Researcher: The target is the DUF4825 domain-containing protein from Aliicoccus persicus.

Target sequence: MKFFVSIIMFSTLLSSCTLDFTFLNNEPSEINDDTIIESGYVNYRGIMVNDSDMLTTVPLKVDPSTTYEVTRSSYISYYDGFSFIETELFTGGEFPKVVDIPEEATHIRVSFNTGNKEAIAFRKVEE

Starting minibinder: MMSEEERRERRRRERRANRVLRLIAELFDEKGWPPLSMRQAKELFQILVGVEGPEQLVRDIIAEAADGEEAFEELKRRLQ

Predicted starting complex, target first:
């Protein structure tokens, strides 16, 4: 059903699984109210930890051949599709910090303190 | 202003600190302890960027500690 009617179903019916897959195929590169879905963070083990002082994005599509930067302290969790790869902490020193995407990664999630919501950005570095 | 070599060295130290924090997280999980908070991880990160080869000391501290709170305080004290 889902596969045979992708165009027609897309115009008339949406599901959360379908929406999540569709949004993951877009190139969302921004952290904003539309991309933040959890109160908590993804830890070093790839597990979501509930924490009212933290916010975490939906999976954001990334390109491993592109260099990115993050502008505030955050955890960045890397995924191959839905398979967790690892989590990296960006903190201390000067920002923005360069983010090198693992070769196998297709998506990331960004976890950050709620106080950074208005200031945090994840974006491509210009050549 | 940092040179290109200084930036690479800083990044190497930061990646190293992340590897050690990943080790700490694994060891806490094996002990059944609550994971470190982001604040605690940031505090240890600042120490770990200045430390070479701390992995065995980290294992010893966590093996000796009675709980995660004690382990965190001992990591802060002994890694400096």
């Amino acid at each position: 059903m889902k596969f045979f009617v992708s165009i027609i179903m897309f115009s008339t019916l949406l599901s959360s699984c379908t929406l999540d897959f569709t949004f993951l195929n877009n190139e969302p590169s921004e952290i904003n109210d539309d991309t933040i879905i959890e109160s908590g963070y993804v830890n070093y083990r790839g597990i979501m930890v509930n924490d009212s002082d933290m916010l975490t994005t939906v999976p954001l599509k990334v390109d491993p051949s592109t260099t990115y930067e993050v502008t505030r302290s955050s955890y960045i969790s890397y995924y191959d599709g839905f398979s967790f790869i690892e989590t990296e902490l960006f903190t201390g020193g000067e920002f923005p910090k360069v983010v090198d995407i693992p070769e196998e990664a297709t998506h990331i999630r960004v976890s950050f303190n709620t106080g950074n919501k208005e200031a945090i950005a994840f974006r491509k570095v210009e050549e | 202003m940092m040179s290109e070599e200084e930036r690479r060295e800083r990044r190497r130290r930061e990646r190293r600190a992340n590897r050690v924090l990943r080790l700490i997280a694994e060891l806490f999980d094996e002990k059944g302890w609550p994971p470190l908070s982001m604040r605690q991880a940031k505090e240890l990160f600042q120490i770990l960027v200045g430390v070479e080869g701390p992995e065995q000391l980290v294992r010893d501290i966590i093996a000796e500690a009675a709980d995660g709170e004690e382990a965190f305080e001992e990591l802060k004290r002994r890694l400096q």

Modeller: Every structure and outcome here is predicted, and none has been measured.

Researcher: Binder R22, in helix 1, lies against target Y44, forms a salt bridge with E86 and hydrogen-bonds to the T87 backbone. What does R22A do?

Modeller: It ranks about level with the starting design, which remains the parent. Alanine only grazes Y44. Binder L36 loses its backbone hydrogen bond to target Y41, binder M38 shifts from S73 and S74 toward Y41, and binder A25 reaches target R45. The arginine's polar contacts apparently bring little net benefit.

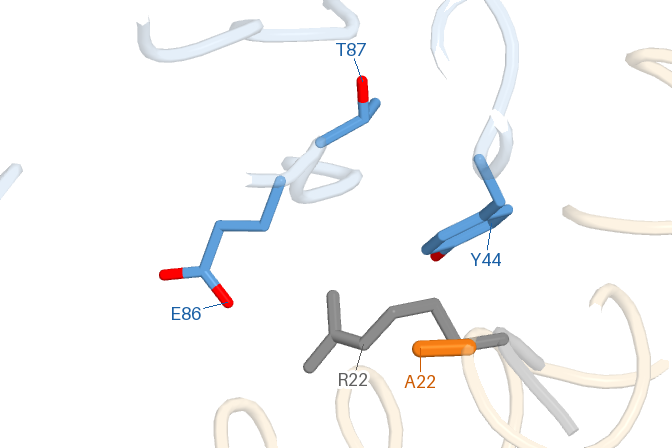
R22A beside target Y44, E86 and T87, with the old side chain gray, the new one orange and target residues blue. Throughout, dashed lines are the polar contacts of just the one model drawn; the text goes by what most predictions agree on, which may be fewer bonds.

Researcher: Further along helix 1, binder D29 rests against target R45 and forms a salt bridge with it. How does D29A fare?

Modeller: This mutant ranks better and becomes the parent. Alanine still touches R45, without the charge pairing. Perhaps stripping water from the carboxylate costs more than the salt bridge returns, so a small neutral residue fits more easily.

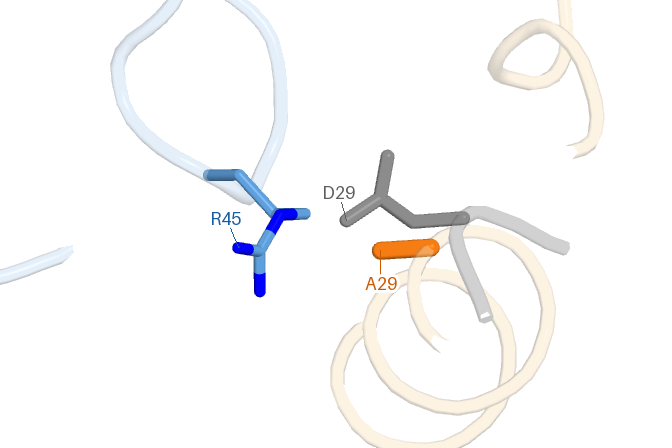
D29A beside target R45.

Researcher: In this parent, binder R22 contacts target Y44 and pairs with E86. What about R22K?

Modeller: The ranking hardly moves, so arginine stays. Lysine lies against Y44 but loses the salt bridge. Together with the alanine mutant, this suggests that pairing with E86 is dispensable.

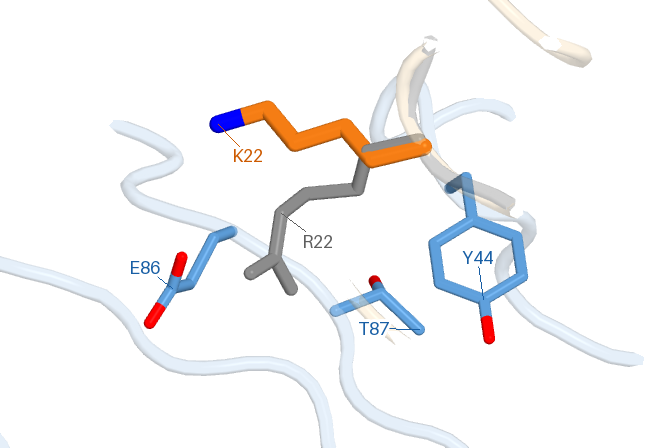
R22K with target Y44, E86 and T87.

Researcher: Binder S37, in the loop, brushes target Y41 and Y75, while binder M38, in helix 2, sits against M54, S74 and Y75. What happens with S37F/M38I?

Modeller: It underperforms in silico and is dropped. F37 only skims target Y41. I38 keeps M54 and Y75 and gains packing and a backbone hydrogen bond with Y41, but loses S74. Binder A25 also leaves target Y44. Isoleucine, branched close to the backbone, may fit this patch poorly, though either change could be responsible.

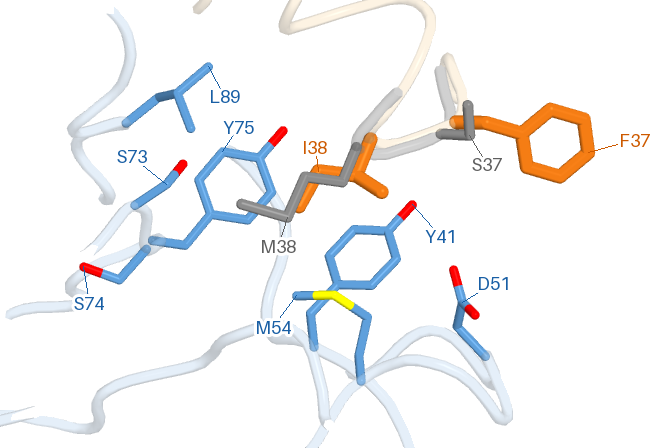
S37F/M38I amid target residues including Y41, M54, S74 and Y75.

Researcher: Binder M2, near the N-terminus, and R11, in helix 1, lightly touch target E94 and V98, respectively. How does M2Y/R11V compare?

Modeller: It comes out about even, and neither change is kept. Neither new residue holds a lasting contact with the target, although binder E26 now leans on target R45. Both positions seem peripheral.

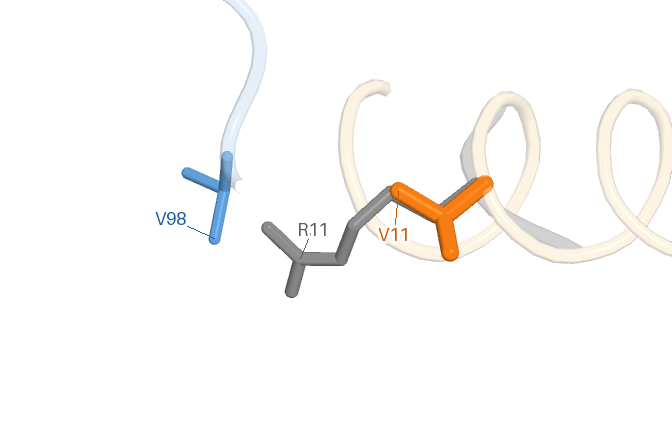
R11V near target V98.

Researcher: Consider M38F/Q46A. Binder M38 meets target M54, S74 and Y75, while Q46, in the same helix, has no consistent target contact.

Modeller: The mutant outperforms the parent in silico, and both changes carry forward. F38 keeps methionine's partners and adds target S73, L89 and N113, while A46 stays clear of the target. A broad, flat ring plausibly covers this partly hydrophobic surface more fully, but a contribution from Q46A cannot be excluded.

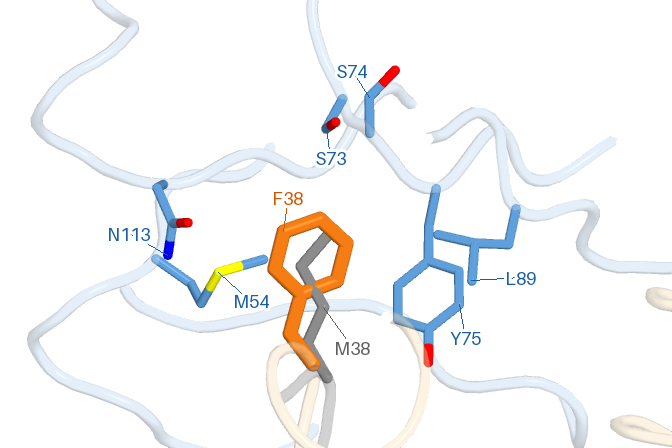
M38F with target M54, S73, S74, Y75, L89 and N113.

Researcher: Binder F45, in helix 2, rests on target L89 and T91. What does F45K give?

Modeller: A mutant that ranks worse, so phenylalanine stays. Lysine touches both residues and even hydrogen-bonds to their backbones. Those bonds probably fail to repay the loss of the hydrophobic ring and the cost of partly burying a charge.

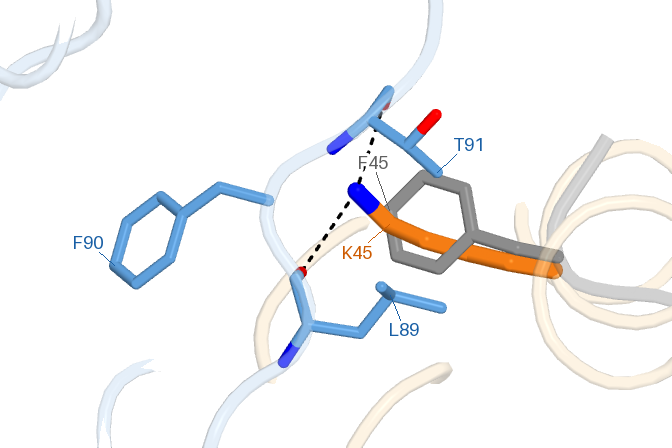
F45K beside target L89, F90 and T91.

Researcher: Binder F38 spans target M54, S73, S74, Y75, L89 and N113. How about F38L?

Modeller: Leucine underperforms in silico and is not kept. It retains M54 and Y75 and picks up target Y41, but gives up the rest. Binder R22 gains packing with target E86, while binder A25, L36 and K42 lose contacts with target Y44, Y41 and T91, respectively. This single change suggests that the ring's size and shape matter beyond hydrophobicity alone.

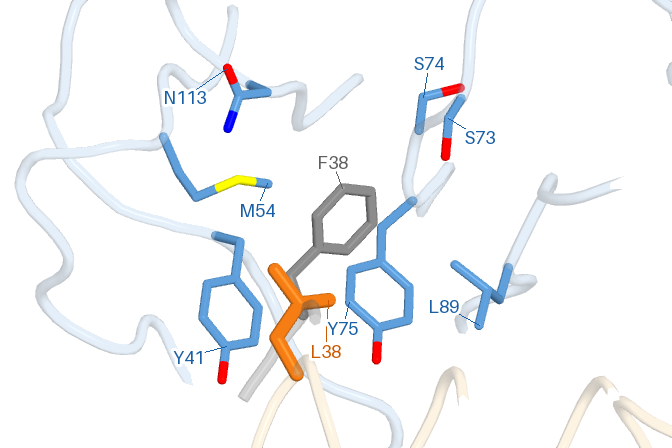
F38L with target Y41, M54, S73, S74, Y75, L89 and N113.

Researcher: Binder R15, in helix 1, just reaches target E88, and binder A41, in helix 2, grazes Y75 and L89. What comes of R15F/A41M?

Modeller: There is no clear difference, and the parent stands. F15 finds no stable partner on the target, while M41 settles against target Y44. That added contact may be worth little, or the two changes may offset each other.

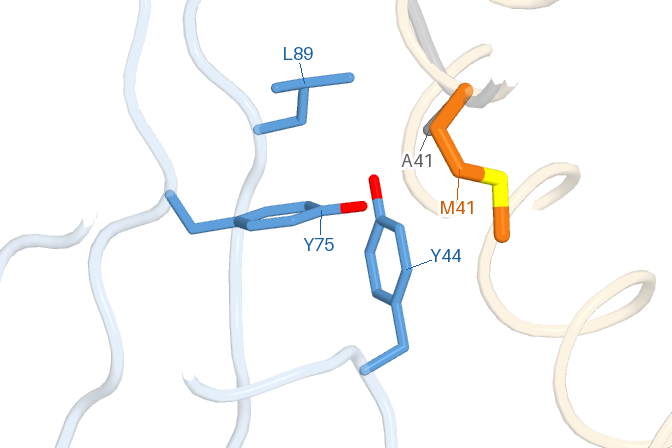
A41M among target Y44, Y75 and L89.

Researcher: Binder E26, in helix 1, lies against target R45 in a salt bridge, and the backbone of loop residue L36 hydrogen-bonds to target Y41. And E26D/L36S?

Modeller: It ranks alongside the parent and is set aside. D26 keeps the salt bridge without the packing, and S36 keeps the hydrogen bond. Since that bond uses the backbone, it likely depends little on the leucine side chain.

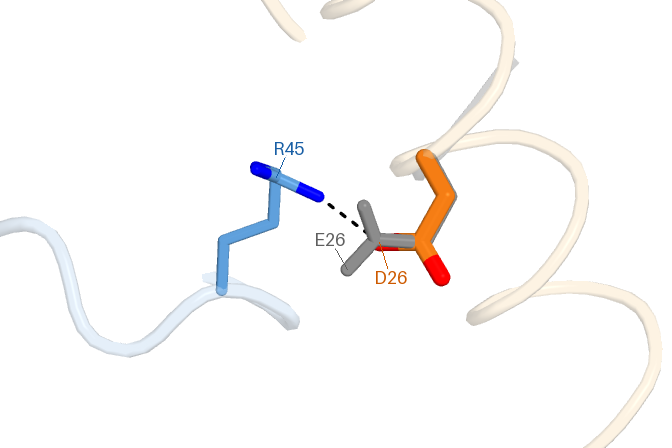
E26D, from E26D/L36S, beside target R45.

Researcher: In helix 1, binder N18 nestles against target E88 and L89 and hydrogen-bonds to Y44 and the L89 backbone. Binder A25 also touches Y44. How does N18Q/A25V do?

Modeller: It ranks far worse and is discarded. Q18 and V25 keep the same partners and hydrogen bonds, so the contacts do not explain the drop. Both side chains are larger and might strain a close fit around Y44, but their effects cannot be separated.

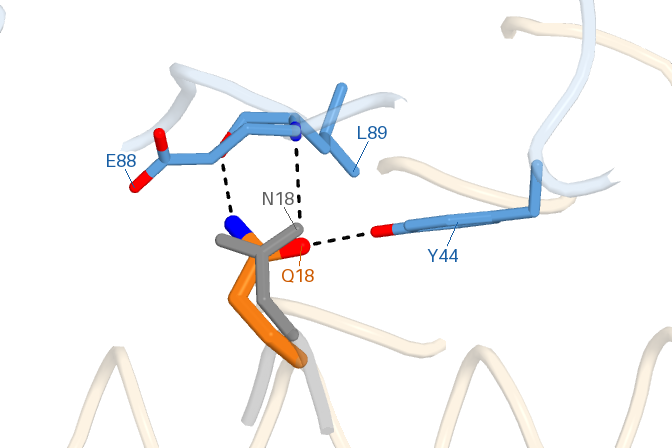
N18Q with target Y44, E88 and L89.

Researcher: Binder P35, in the loop, makes glancing contact with target N43 and V49. What does P35E do?

Modeller: The result is much the same, so proline remains. Glutamate presses against both residues and hydrogen-bonds to N43. Any gain may be balanced by losing proline's rigidity.

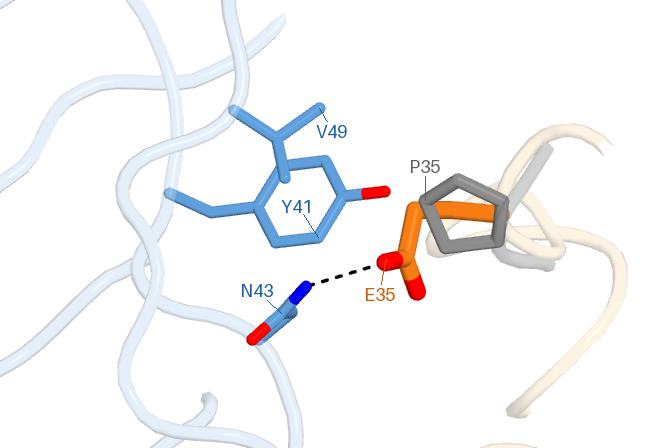
P35E near target Y41, N43 and V49.

Researcher: What about E26D alone, given binder E26's packing and salt bridge with target R45?

Modeller: It roughly ties with the parent, which is retained. Aspartate again preserves just the salt bridge, so the longer side chain's packing appears to add little.

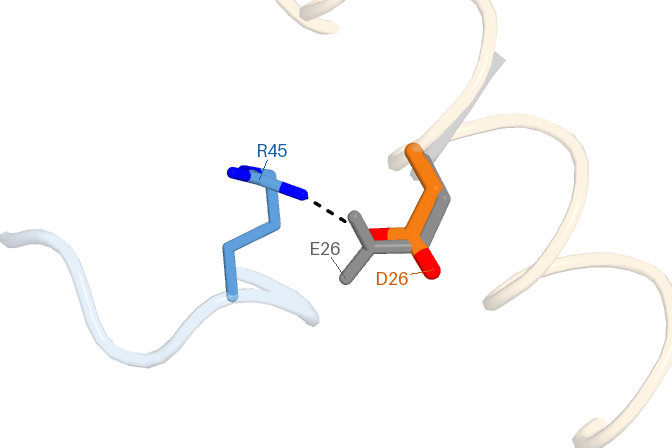
E26D alone, with target R45.

Researcher: Back at binder P35, with its faint touch on target N43 and V49, how does P35L rank?

Modeller: About equally, and it is not adopted. Leucine lies against target N43 and R45, while binder E26 loses its packing with R45 and binder L36 its hydrogen bond to target Y41. The gains and losses may cancel.

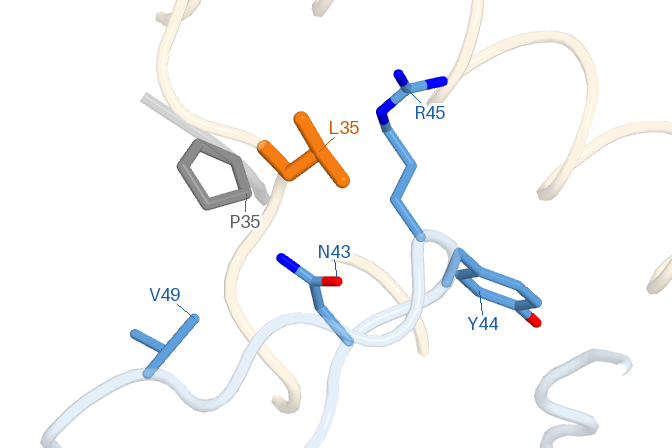
P35L with target N43, Y44, R45 and V49.

Researcher: Binder A29 sits against target R45. What happens with A29S?

Modeller: Serine performs comparably in silico, so alanine stays. S29 keeps the contact and adds a hydrogen bond to R45, while binder E26 stops packing there. This fits the idea that position 29 suits a small uncharged residue, polar or not.

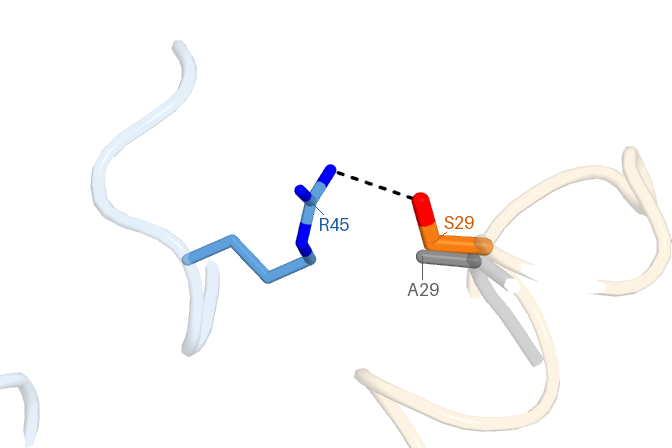
A29S beside target R45.

Researcher: Binder S37 only skims target Y41 in this parent. What about S37E?

Modeller: The ranking is essentially unchanged, as is the parent. Glutamate also scarcely meets Y41, which suggests that this side chain mostly faces solvent.

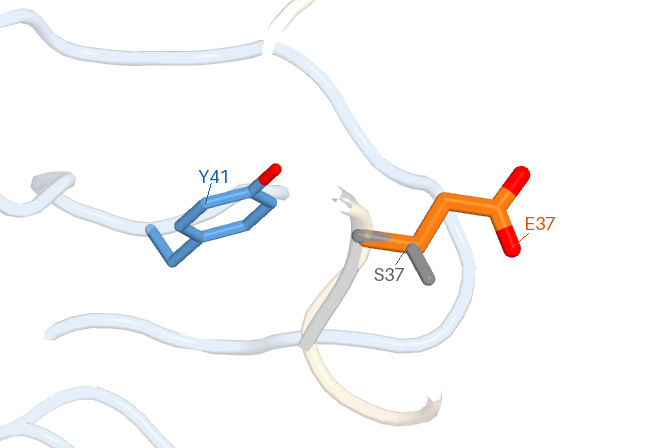
S37E near target Y41.

Researcher: Which design is best overall?

Modeller: The one carrying D29A/M38F/Q46A. It ranks far better than the starting design, and its interface is predicted with confidence.

Final sequence: MMSEEERRERRRRERRANRVLRLIAELFAEKGWPPLSFRQAKELFAILVGVEGPEQLVRDIIAEAADGEEAFEELKRRLQ

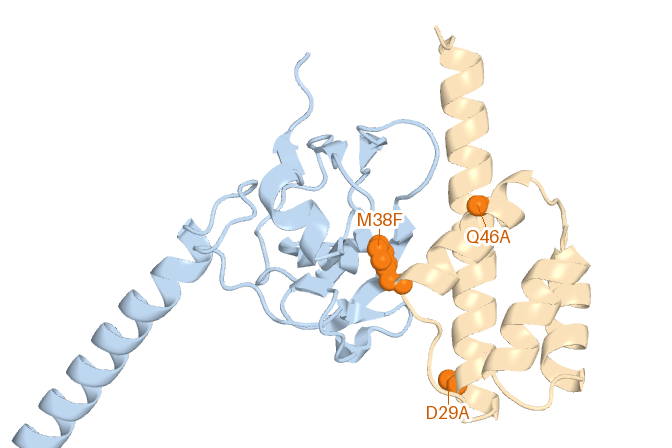
The final complex, with the target pale blue, the binder pale orange and the D29A/M38F/Q46A side chains as orange spheres.

Researcher: What does this target want from a binder?

Modeller: The predictions favor aromatic rings on helix 2: F38 across the target patch of M54, S73 to Y75, L89 and N113, and F45 on target L89 and T91. On helix 1, they favor a small neutral residue, alanine or serine, at position 29 against target R45, and keeping the compact N18 and A25 beside target Y44.

The modelled interface also has binder L21 on target Y44, binder K42 hydrogen-bonded to target N113, and binder R11 and E14 paired with target D100 and K97, though no mutant isolates their value. Either acidic residue serves at binder position 26, and positions 22, 35 and 36 tolerate the changes tried, as 37 does glutamate.

The predictions argue against aspartate at 29, leucine at 38, lysine at 45, S37F/M38I and especially N18Q/A25V. On this surface, they appear to reward well-fitted packing more than extra hydrogen bonds or salt bridges.